# Side-chain substitutions in a minibinder against a bacterial four helix bundle protein

A surface that mixes charged and nonpolar groups poses a chemical problem: a binder must cover the hydrocarbon without depriving nearby polar groups of partners. Our target, a bacterial four helix bundle protein, presents such a surface, with leucine and isoleucine among glutamates, lysines and arginines, beside a tyrosine-bearing loop.

Target sequence: MTNGEKPYDLEERTAQFGEAIIAFAKTIPVNPVTRRLIDQVVGAGTSVGANYCEADDAVSKKDFRHKISISKREAREAKFFLRMIAKAVPELKEEAKPLWQEAKELHLIFAKIYRG

Starting 75-residue minibinder: QSLDDPSGYQRVIDRIIERYGGDPERALRELVRAARGMEPQPGRVLVANALYRLARTSSPEMAARLRRIAEEYAQ

Computed backbone of the complex, before any changes:
Amino acid sequence: MTNGEKPYDLEERTAQFGEAIIAFAKTIPVNPVTRRLIDQVVGAGTSVGANYCEADDAVSKKDFRHKISISKREAREAKFFLRMIAKAVPELKEEAKPLWQEAKELHLIFAKIYRG
Amino acid sequence: QSLDDPSGYQRVIDRIIERYGGDPERALRELVRAARGMEPQPGRVLVANALYRLARTSSPEMAARLRRIAEEYAQ
Repeated sequence: MTNGEKPYDLEERTAQFGEAIIAFAKTIPVNPVTRRLIDQVVGAGTSVGANYCEADDAVSKKDFRHKISISKREAREAKFFLRMIAKAVPELKEEAKPLWQEAKELHLIFAKIYRG
Repeated sequence: QSLDDPSGYQRVIDRIIERYGGDPERALRELVRAARGMEPQPGRVLVANALYRLARTSSPEMAARLRRIAEEYAQ
């Protein structure tokens, strides 16, 4: 871990997840099977952090919980689409695994935040 | 408006990781000890997040252990 980074900062962690998803998506061959999957995983993966940032700006507890619920759902969806991409392009399975693990962890964290 | 941390638990966690992060077993013990003095929200969330991040730089065996413990905090 580098001295200047805070690996436990959820804002930074979710931003890095979105960046890693984008980098991974650029490596996926584009064809009729993968085109929608790429769109979906990029959307879900970048939305986790975007909605967490909006939760930070929430004007009420209800608004906060709503935005957290979206980040939670998007993390689960990113996890799902990473599994689908690994099936569609088996050569990328090993590269997808750490992203799948990160999506799983983010989903669990946001589920806990949501429950209170 | 964000995940409230009025007691500053994140600062305690930051200091533990800064001091002990190169020794994951020691960092784990210190995080667990610190967690006993924290309110569950946001304490459990913050500790779970810290344990997951620590796992990223740990051996495979230690990473698996840290992730299992983080899941317990996230329950």

All structures and binding effects here are computed estimates, and none has been tested by experiment. The variants form a ranked series in which each step is made on, and compared with, the incumbent, the best design so far.

## Step 1: p.Asn49Met

The predicted effect of p.Asn49Met is negative. Asn49, in binder helix 3, hydrogen-bonds to the target's Tyr8 backbone and Arg13, and touches its Ile109. Methionine lacks the amide for those bonds, a likely cause, although the variant cannot be placed reliably. Asparagine stays.

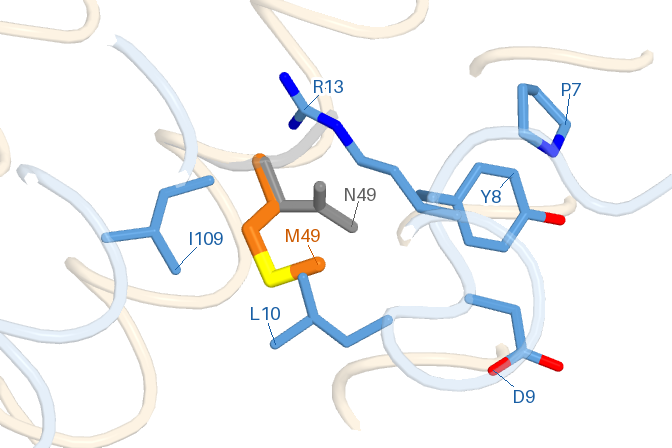
The p.Asn49Met variant is overlaid on the incumbent's pose, with the old side chain gray, the new one orange, and target residues including Tyr8, Arg13 and Ile109 blue. Throughout, dashed lines are the polar contacts of just the one model drawn; a bond that most other predictions lack is treated as absent in the text.

## Step 2: p.Gln10Arg

In binder helix 1, p.Gln10Arg is predicted to be strongly deleterious. Glutamine only grazes target Tyr8, and the variant has no dependable bound model, so the contacts do not explain so large a loss. The incumbent stands.

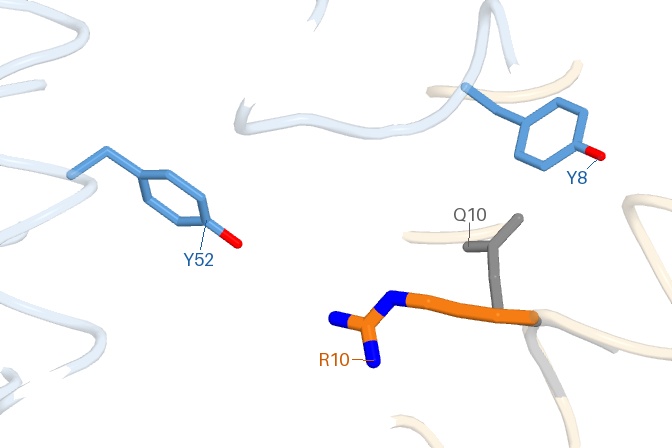
The p.Gln10Arg variant is overlaid on the incumbent's pose near target Tyr8 and Tyr52.

## Step 3: p.Leu3Arg

The substitution p.Leu3Arg has a negative predicted effect and is dropped. Leucine, in the binder's N-terminal loop, rests against target Ile113. The variant's placement is uncertain, but a charged group probably suits this nonpolar neighbor poorly.

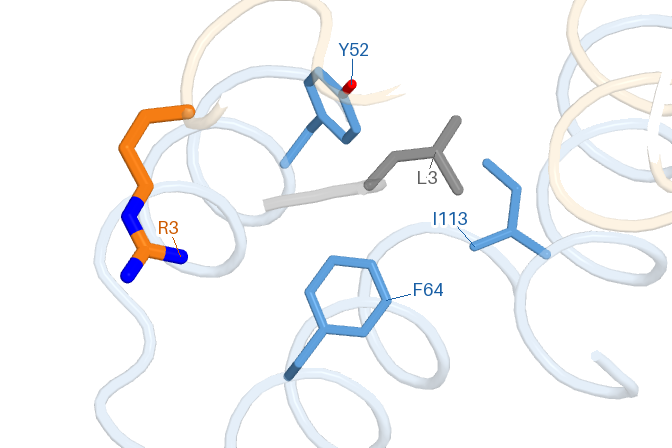
The p.Leu3Arg variant is overlaid on the incumbent's pose beside target Tyr52, Phe64 and Ile113.

## Step 4: p.Tyr52Thr

For p.Tyr52Thr, the predicted effect is strongly negative. The binder's Tyr52, in helix 3, lies across target Glu105 and Ile109. Threonine is presumably too short to cover that surface, though no trustworthy pose emerges to confirm this. Tyrosine is retained.

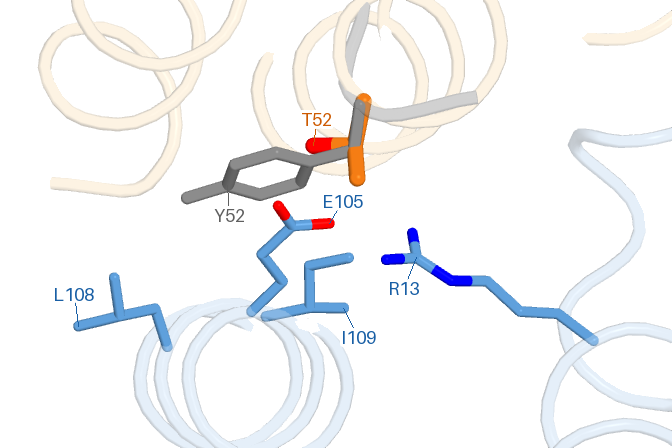
The p.Tyr52Thr variant is overlaid on the incumbent's pose with target Arg13, Glu105, Leu108 and Ile109.

## Step 5: p.Ala74Leu

In binder helix 4, p.Ala74Leu is predicted to be strongly beneficial. Alanine touches target Leu108, whereas leucine also reaches Ile109 and Lys112, keeping the backbone hydrogen bond to target Arg115. The larger side chain probably buries more nonpolar surface, which can include lysine's hydrocarbon stem.

The binder also shifts: its Pro42 meets target Pro7 and Tyr8, its Val45 meets Tyr8, and its Asn49 leaves Ile109. This variant becomes the incumbent.

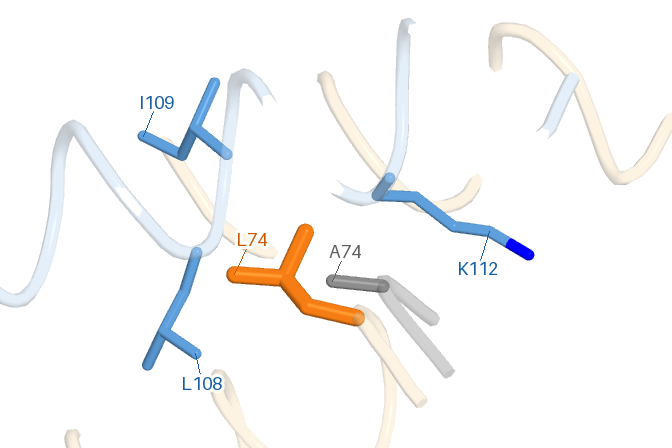
The p.Ala74Leu substitution is shown with target Leu108, Ile109 and Lys112.

## Step 6: p.Asp4Arg

The charge reversal p.Asp4Arg is predicted to be neutral. At this binder loop position, neither residue makes a persistent target contact, which plausibly explains the indifference. Aspartate stays.

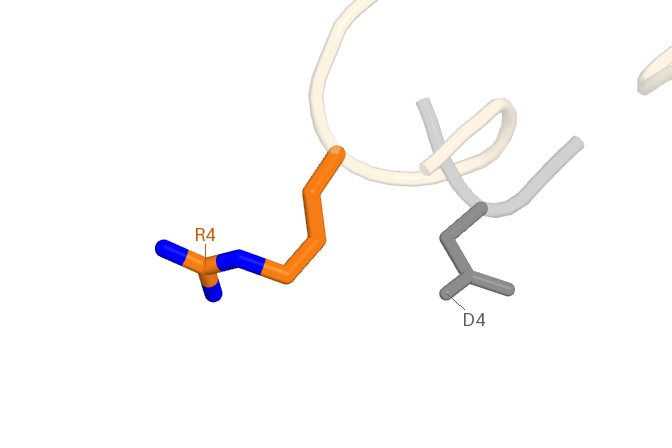
For p.Asp4Arg, the old binder is overlaid on the new pose, with no target residue near enough to draw.

## Step 7: p.Glu71Asp

Shortening a helix 4 side chain with p.Glu71Asp has a negative predicted effect. Both acids form a salt bridge with target Lys104, but only glutamate also contacts target Leu108. Charge alone therefore seems insufficient here, and glutamate is kept.

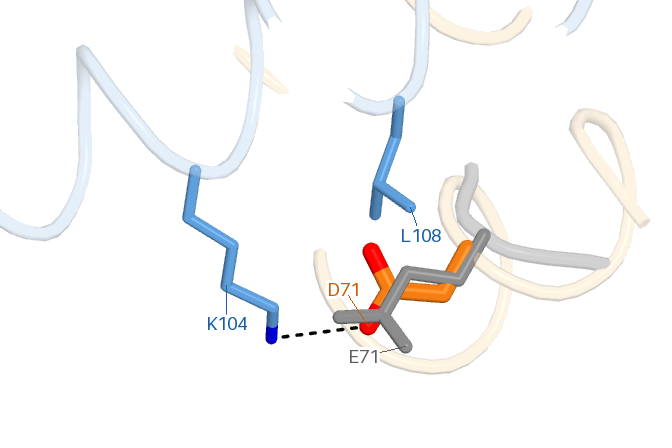
The p.Glu71Asp substitution appears beside target Lys104 and Leu108.

## Step 8: p.Gln41Tyr

The predicted effect of p.Gln41Tyr is positive, and the variant becomes the incumbent. In this binder loop, glutamine hydrogen-bonds to the target's Tyr8 and Lys112 backbone and touches its Gly116. Tyrosine keeps only the Gly116 contact.

Meanwhile the pose shifts, bringing binder Ser2 against target Tyr52 and binder Leu3 against target Ile113, while binder Asn49 regains its hydrogen bond to the Tyr8 backbone. The benefit may come from this repositioning.

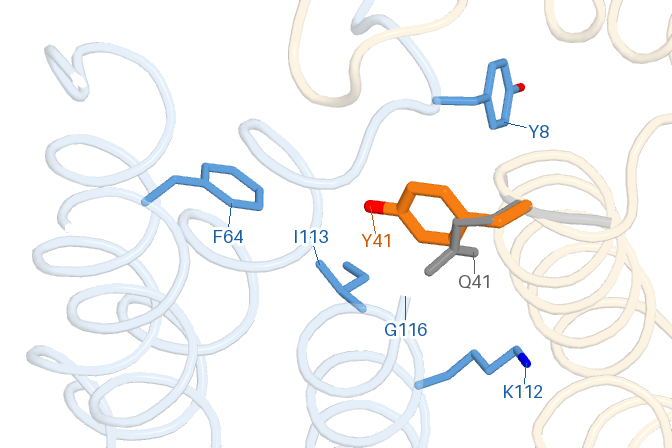
The p.Gln41Tyr substitution is shown among target Tyr8, Phe64, Lys112, Ile113 and Gly116.

## Step 9: p.Tyr41Phe

Removing the hydroxyl through p.Tyr41Phe is predicted to be deleterious. Phenylalanine touches target Tyr8 as well as Gly116, but binder Leu3 loses target Ile113. That indirect loss may matter more than the hydroxyl itself. Tyrosine remains.

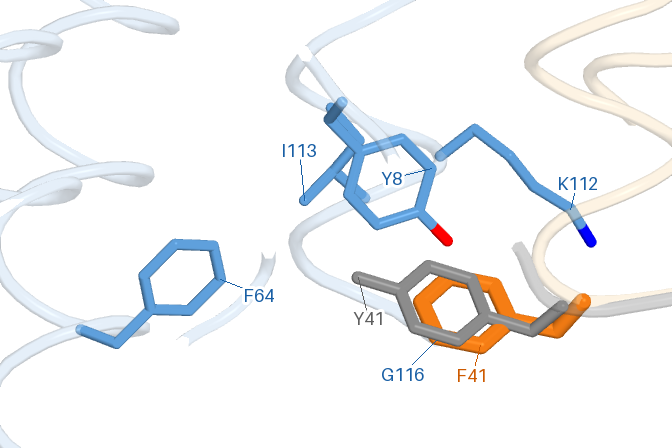
The p.Tyr41Phe substitution appears with target Tyr8, Phe64, Lys112, Ile113 and Gly116.

## Step 10: p.Arg53Tyr

In binder helix 3, p.Arg53Tyr is predicted to be beneficial. The incumbent's arginine contacts target Tyr8, while tyrosine lies against both Pro7 and Tyr8. Binder Asp14 also gains packing and a hydrogen bond with Tyr8. Aromatic rings pair well with proline and with each other, which may suit this target loop. The substitution is carried forward.

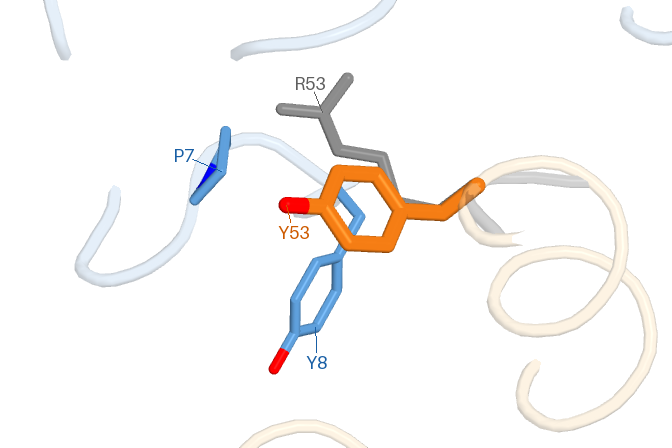
The p.Arg53Tyr substitution is shown beside target Pro7 and Tyr8.

## Step 11: p.Leu74Ile

The isomeric exchange p.Leu74Ile has a negative predicted effect. Isoleucine preserves the contacts with target Leu108, Ile109, Lys112 and Arg115, and binder Asp14 adds a salt bridge to target Lys6. The contacts do not explain the loss, though β-branching may fit the binder's helix less well. Leucine stays.

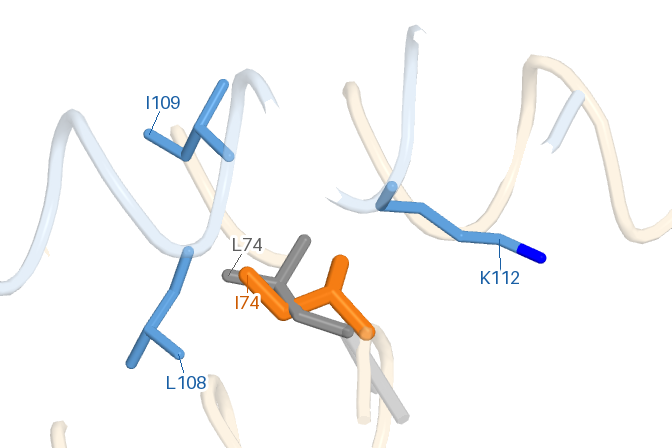
The p.Leu74Ile substitution appears with target Leu108, Ile109 and Lys112.

## Step 12: p.Leu3Ile

In the binder's N-terminal loop, p.Leu3Ile is predicted to be neutral. Both isomers touch target Ile113. Together with the arginine result, this suggests that nonpolar character matters more here than exact shape. The incumbent is unchanged.

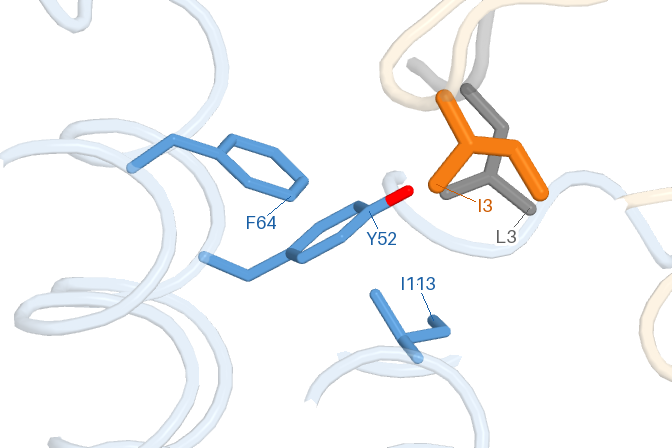
The p.Leu3Ile substitution is shown near target Tyr52, Phe64 and Ile113.

## Step 13: p.Tyr41Phe

Repeated on the binder that now carries Tyr53, p.Tyr41Phe is predicted to be neutral. Phenylalanine keeps target Gly116 and adds Ile113, and the backbone of binder Gln75 hydrogen-bonds to target Arg115. This time binder Leu3 holds its contact, which may explain the difference from step 9. Tyrosine is retained.

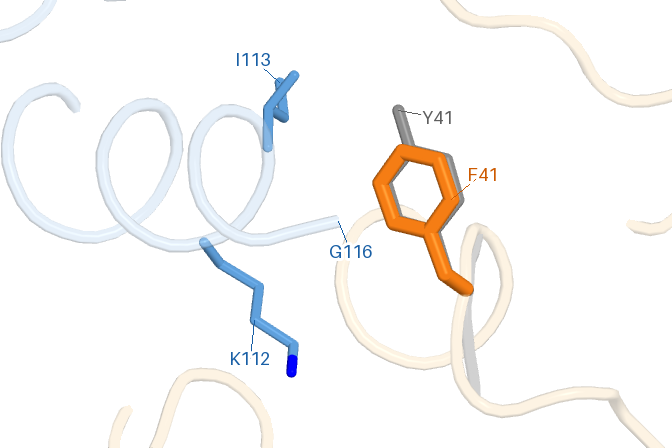
The p.Tyr41Phe substitution appears beside target Lys112, Ile113 and Gly116.

## Step 14: p.Tyr53Met

For p.Tyr53Met, the predicted effect is negative. Methionine still touches target Tyr8 but trades Pro7 for Arg13. Binder Asp14 loses its hydrogen bond and packing with Tyr8, and binder Ser2 leaves target Tyr52. A flexible chain seems to support this region less well than the ring, so tyrosine stays.

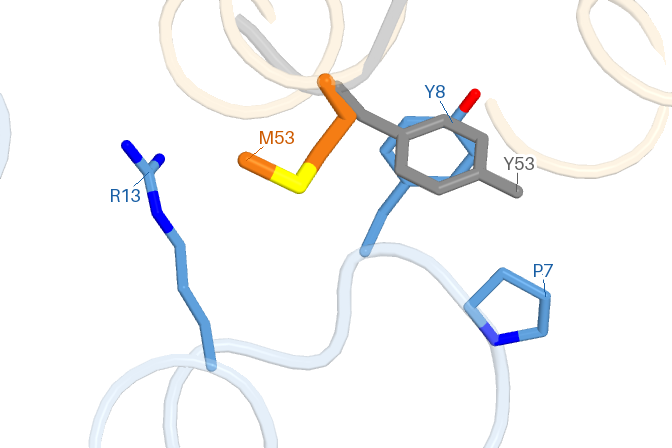
The p.Tyr53Met substitution is shown with target Pro7, Tyr8 and Arg13.

## Step 15: p.Leu74Gly

The substitution p.Leu74Gly is predicted to be strongly deleterious and is discarded. Glycine has no side chain to cover target Leu108, Ile109 and Lys112, and it tends to destabilize helices. Either factor could contribute, but the bound arrangement is too uncertain to interpret.

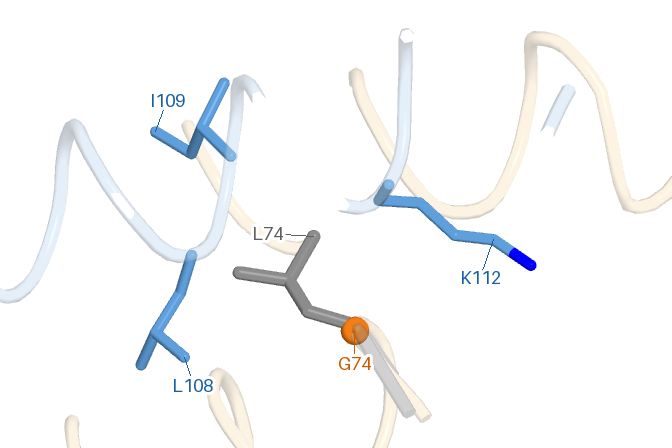
The p.Leu74Gly variant is overlaid on the incumbent's pose beside target Leu108, Ile109 and Lys112.

## Step 16: p.Asn49Ala

Truncation by p.Asn49Ala has a strongly negative predicted effect. Alanine touches target Tyr8 but forfeits the hydrogen bonds to its backbone and to target Arg13. The pose shifts, separating binder Ser2, Leu3 and Ile17 from target Tyr52, Ile113 and Tyr8, respectively. Taken with the methionine result, this suggests that the amide helps align the interface. Asparagine remains.

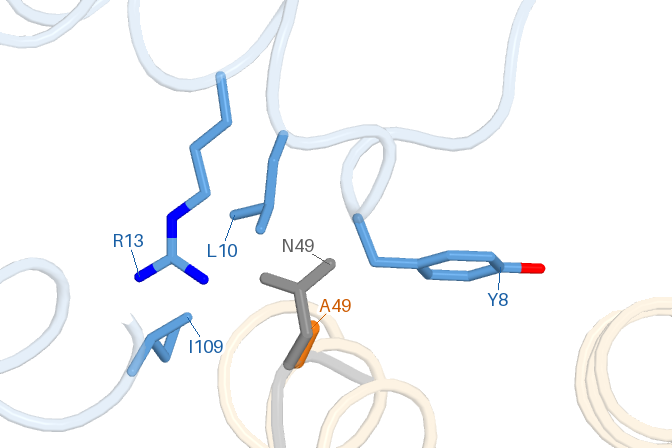
The p.Asn49Ala substitution appears among target Tyr8, Leu10, Arg13 and Ile109.

## Step 17: p.Glu71Tyr

A neutral effect is predicted for p.Glu71Tyr. Tyrosine gives up the salt bridge to target Lys104 but stays against Leu108. Elsewhere, binder Asp14 pairs with target Lys6, and the binder's Gln75 backbone hydrogen-bonds to target Arg115. The Lys104 bridge thus appears dispensable, although these gains may compensate. The incumbent stands.

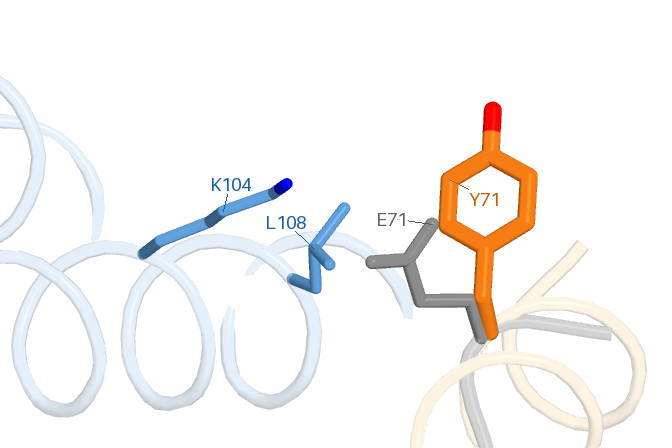
The p.Glu71Tyr substitution is shown with target Lys104 and Leu108.

## Step 18: p.Glu71Thr

The substitution p.Glu71Thr is predicted to be neutral and is not adopted. Threonine loses the bridge to target Lys104 and keeps the Leu108 contact, while binder Asp14 again pairs with target Lys6. Of the replacements tried here, only aspartate loses Leu108 and only aspartate ranks lower, suggesting that this contact matters more than the charge.

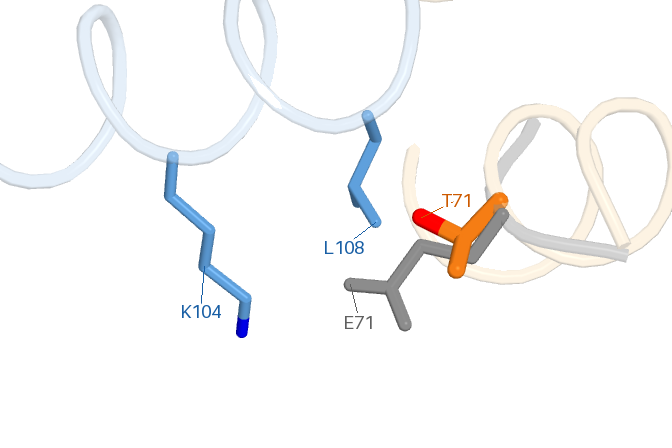
The p.Glu71Thr substitution appears near target Lys104 and Leu108.

## The resulting design: p.Gln41Tyr + p.Arg53Tyr + p.Ala74Leu

The best design in the series carries p.Gln41Tyr + p.Arg53Tyr + p.Ala74Leu. Relative to the start, the predicted effect is strongly positive, and the interface is modeled with confidence.

Final sequence: QSLDDPSGYQRVIDRIIERYGGDPERALRELVRAARGMEPYPGRVLVANALYYLARTSSPEMAARLRRIAEEYLQ

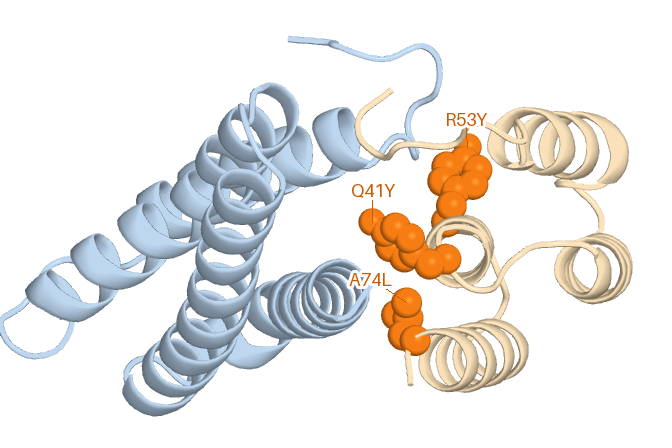
The whole final complex is shown with the target pale blue, the binder pale orange, and side chains that differ from the start as orange spheres.

Along the target's Glu105 to Ile113 stretch, the predictions favor well-fitted nonpolar coverage. Binder position 74 does best with leucine, ahead of alanine, isoleucine and glycine, and position 52 strongly prefers tyrosine to threonine. Position 71 accepts glutamate, tyrosine or threonine, all of which reach target Leu108, and position 3 accepts leucine or isoleucine against target Ile113. Binder Arg56 and Arg67 form modeled salt bridges with target Glu102 and Glu105, respectively, but no step tests them.

At the target's Pro7 and Tyr8 loop, the predictions favor asparagine at binder position 49 for its hydrogen bonds, and tyrosine at 53 over arginine or methionine. Near target Gly116 they favor tyrosine at binder position 41, with phenylalanine matching it only in the Tyr53 background.

The binder changes predicted to be worth avoiding are small side chains at 52 and 74, loss of the amide at 49, aspartate at 71, and arginine at 3 or 10.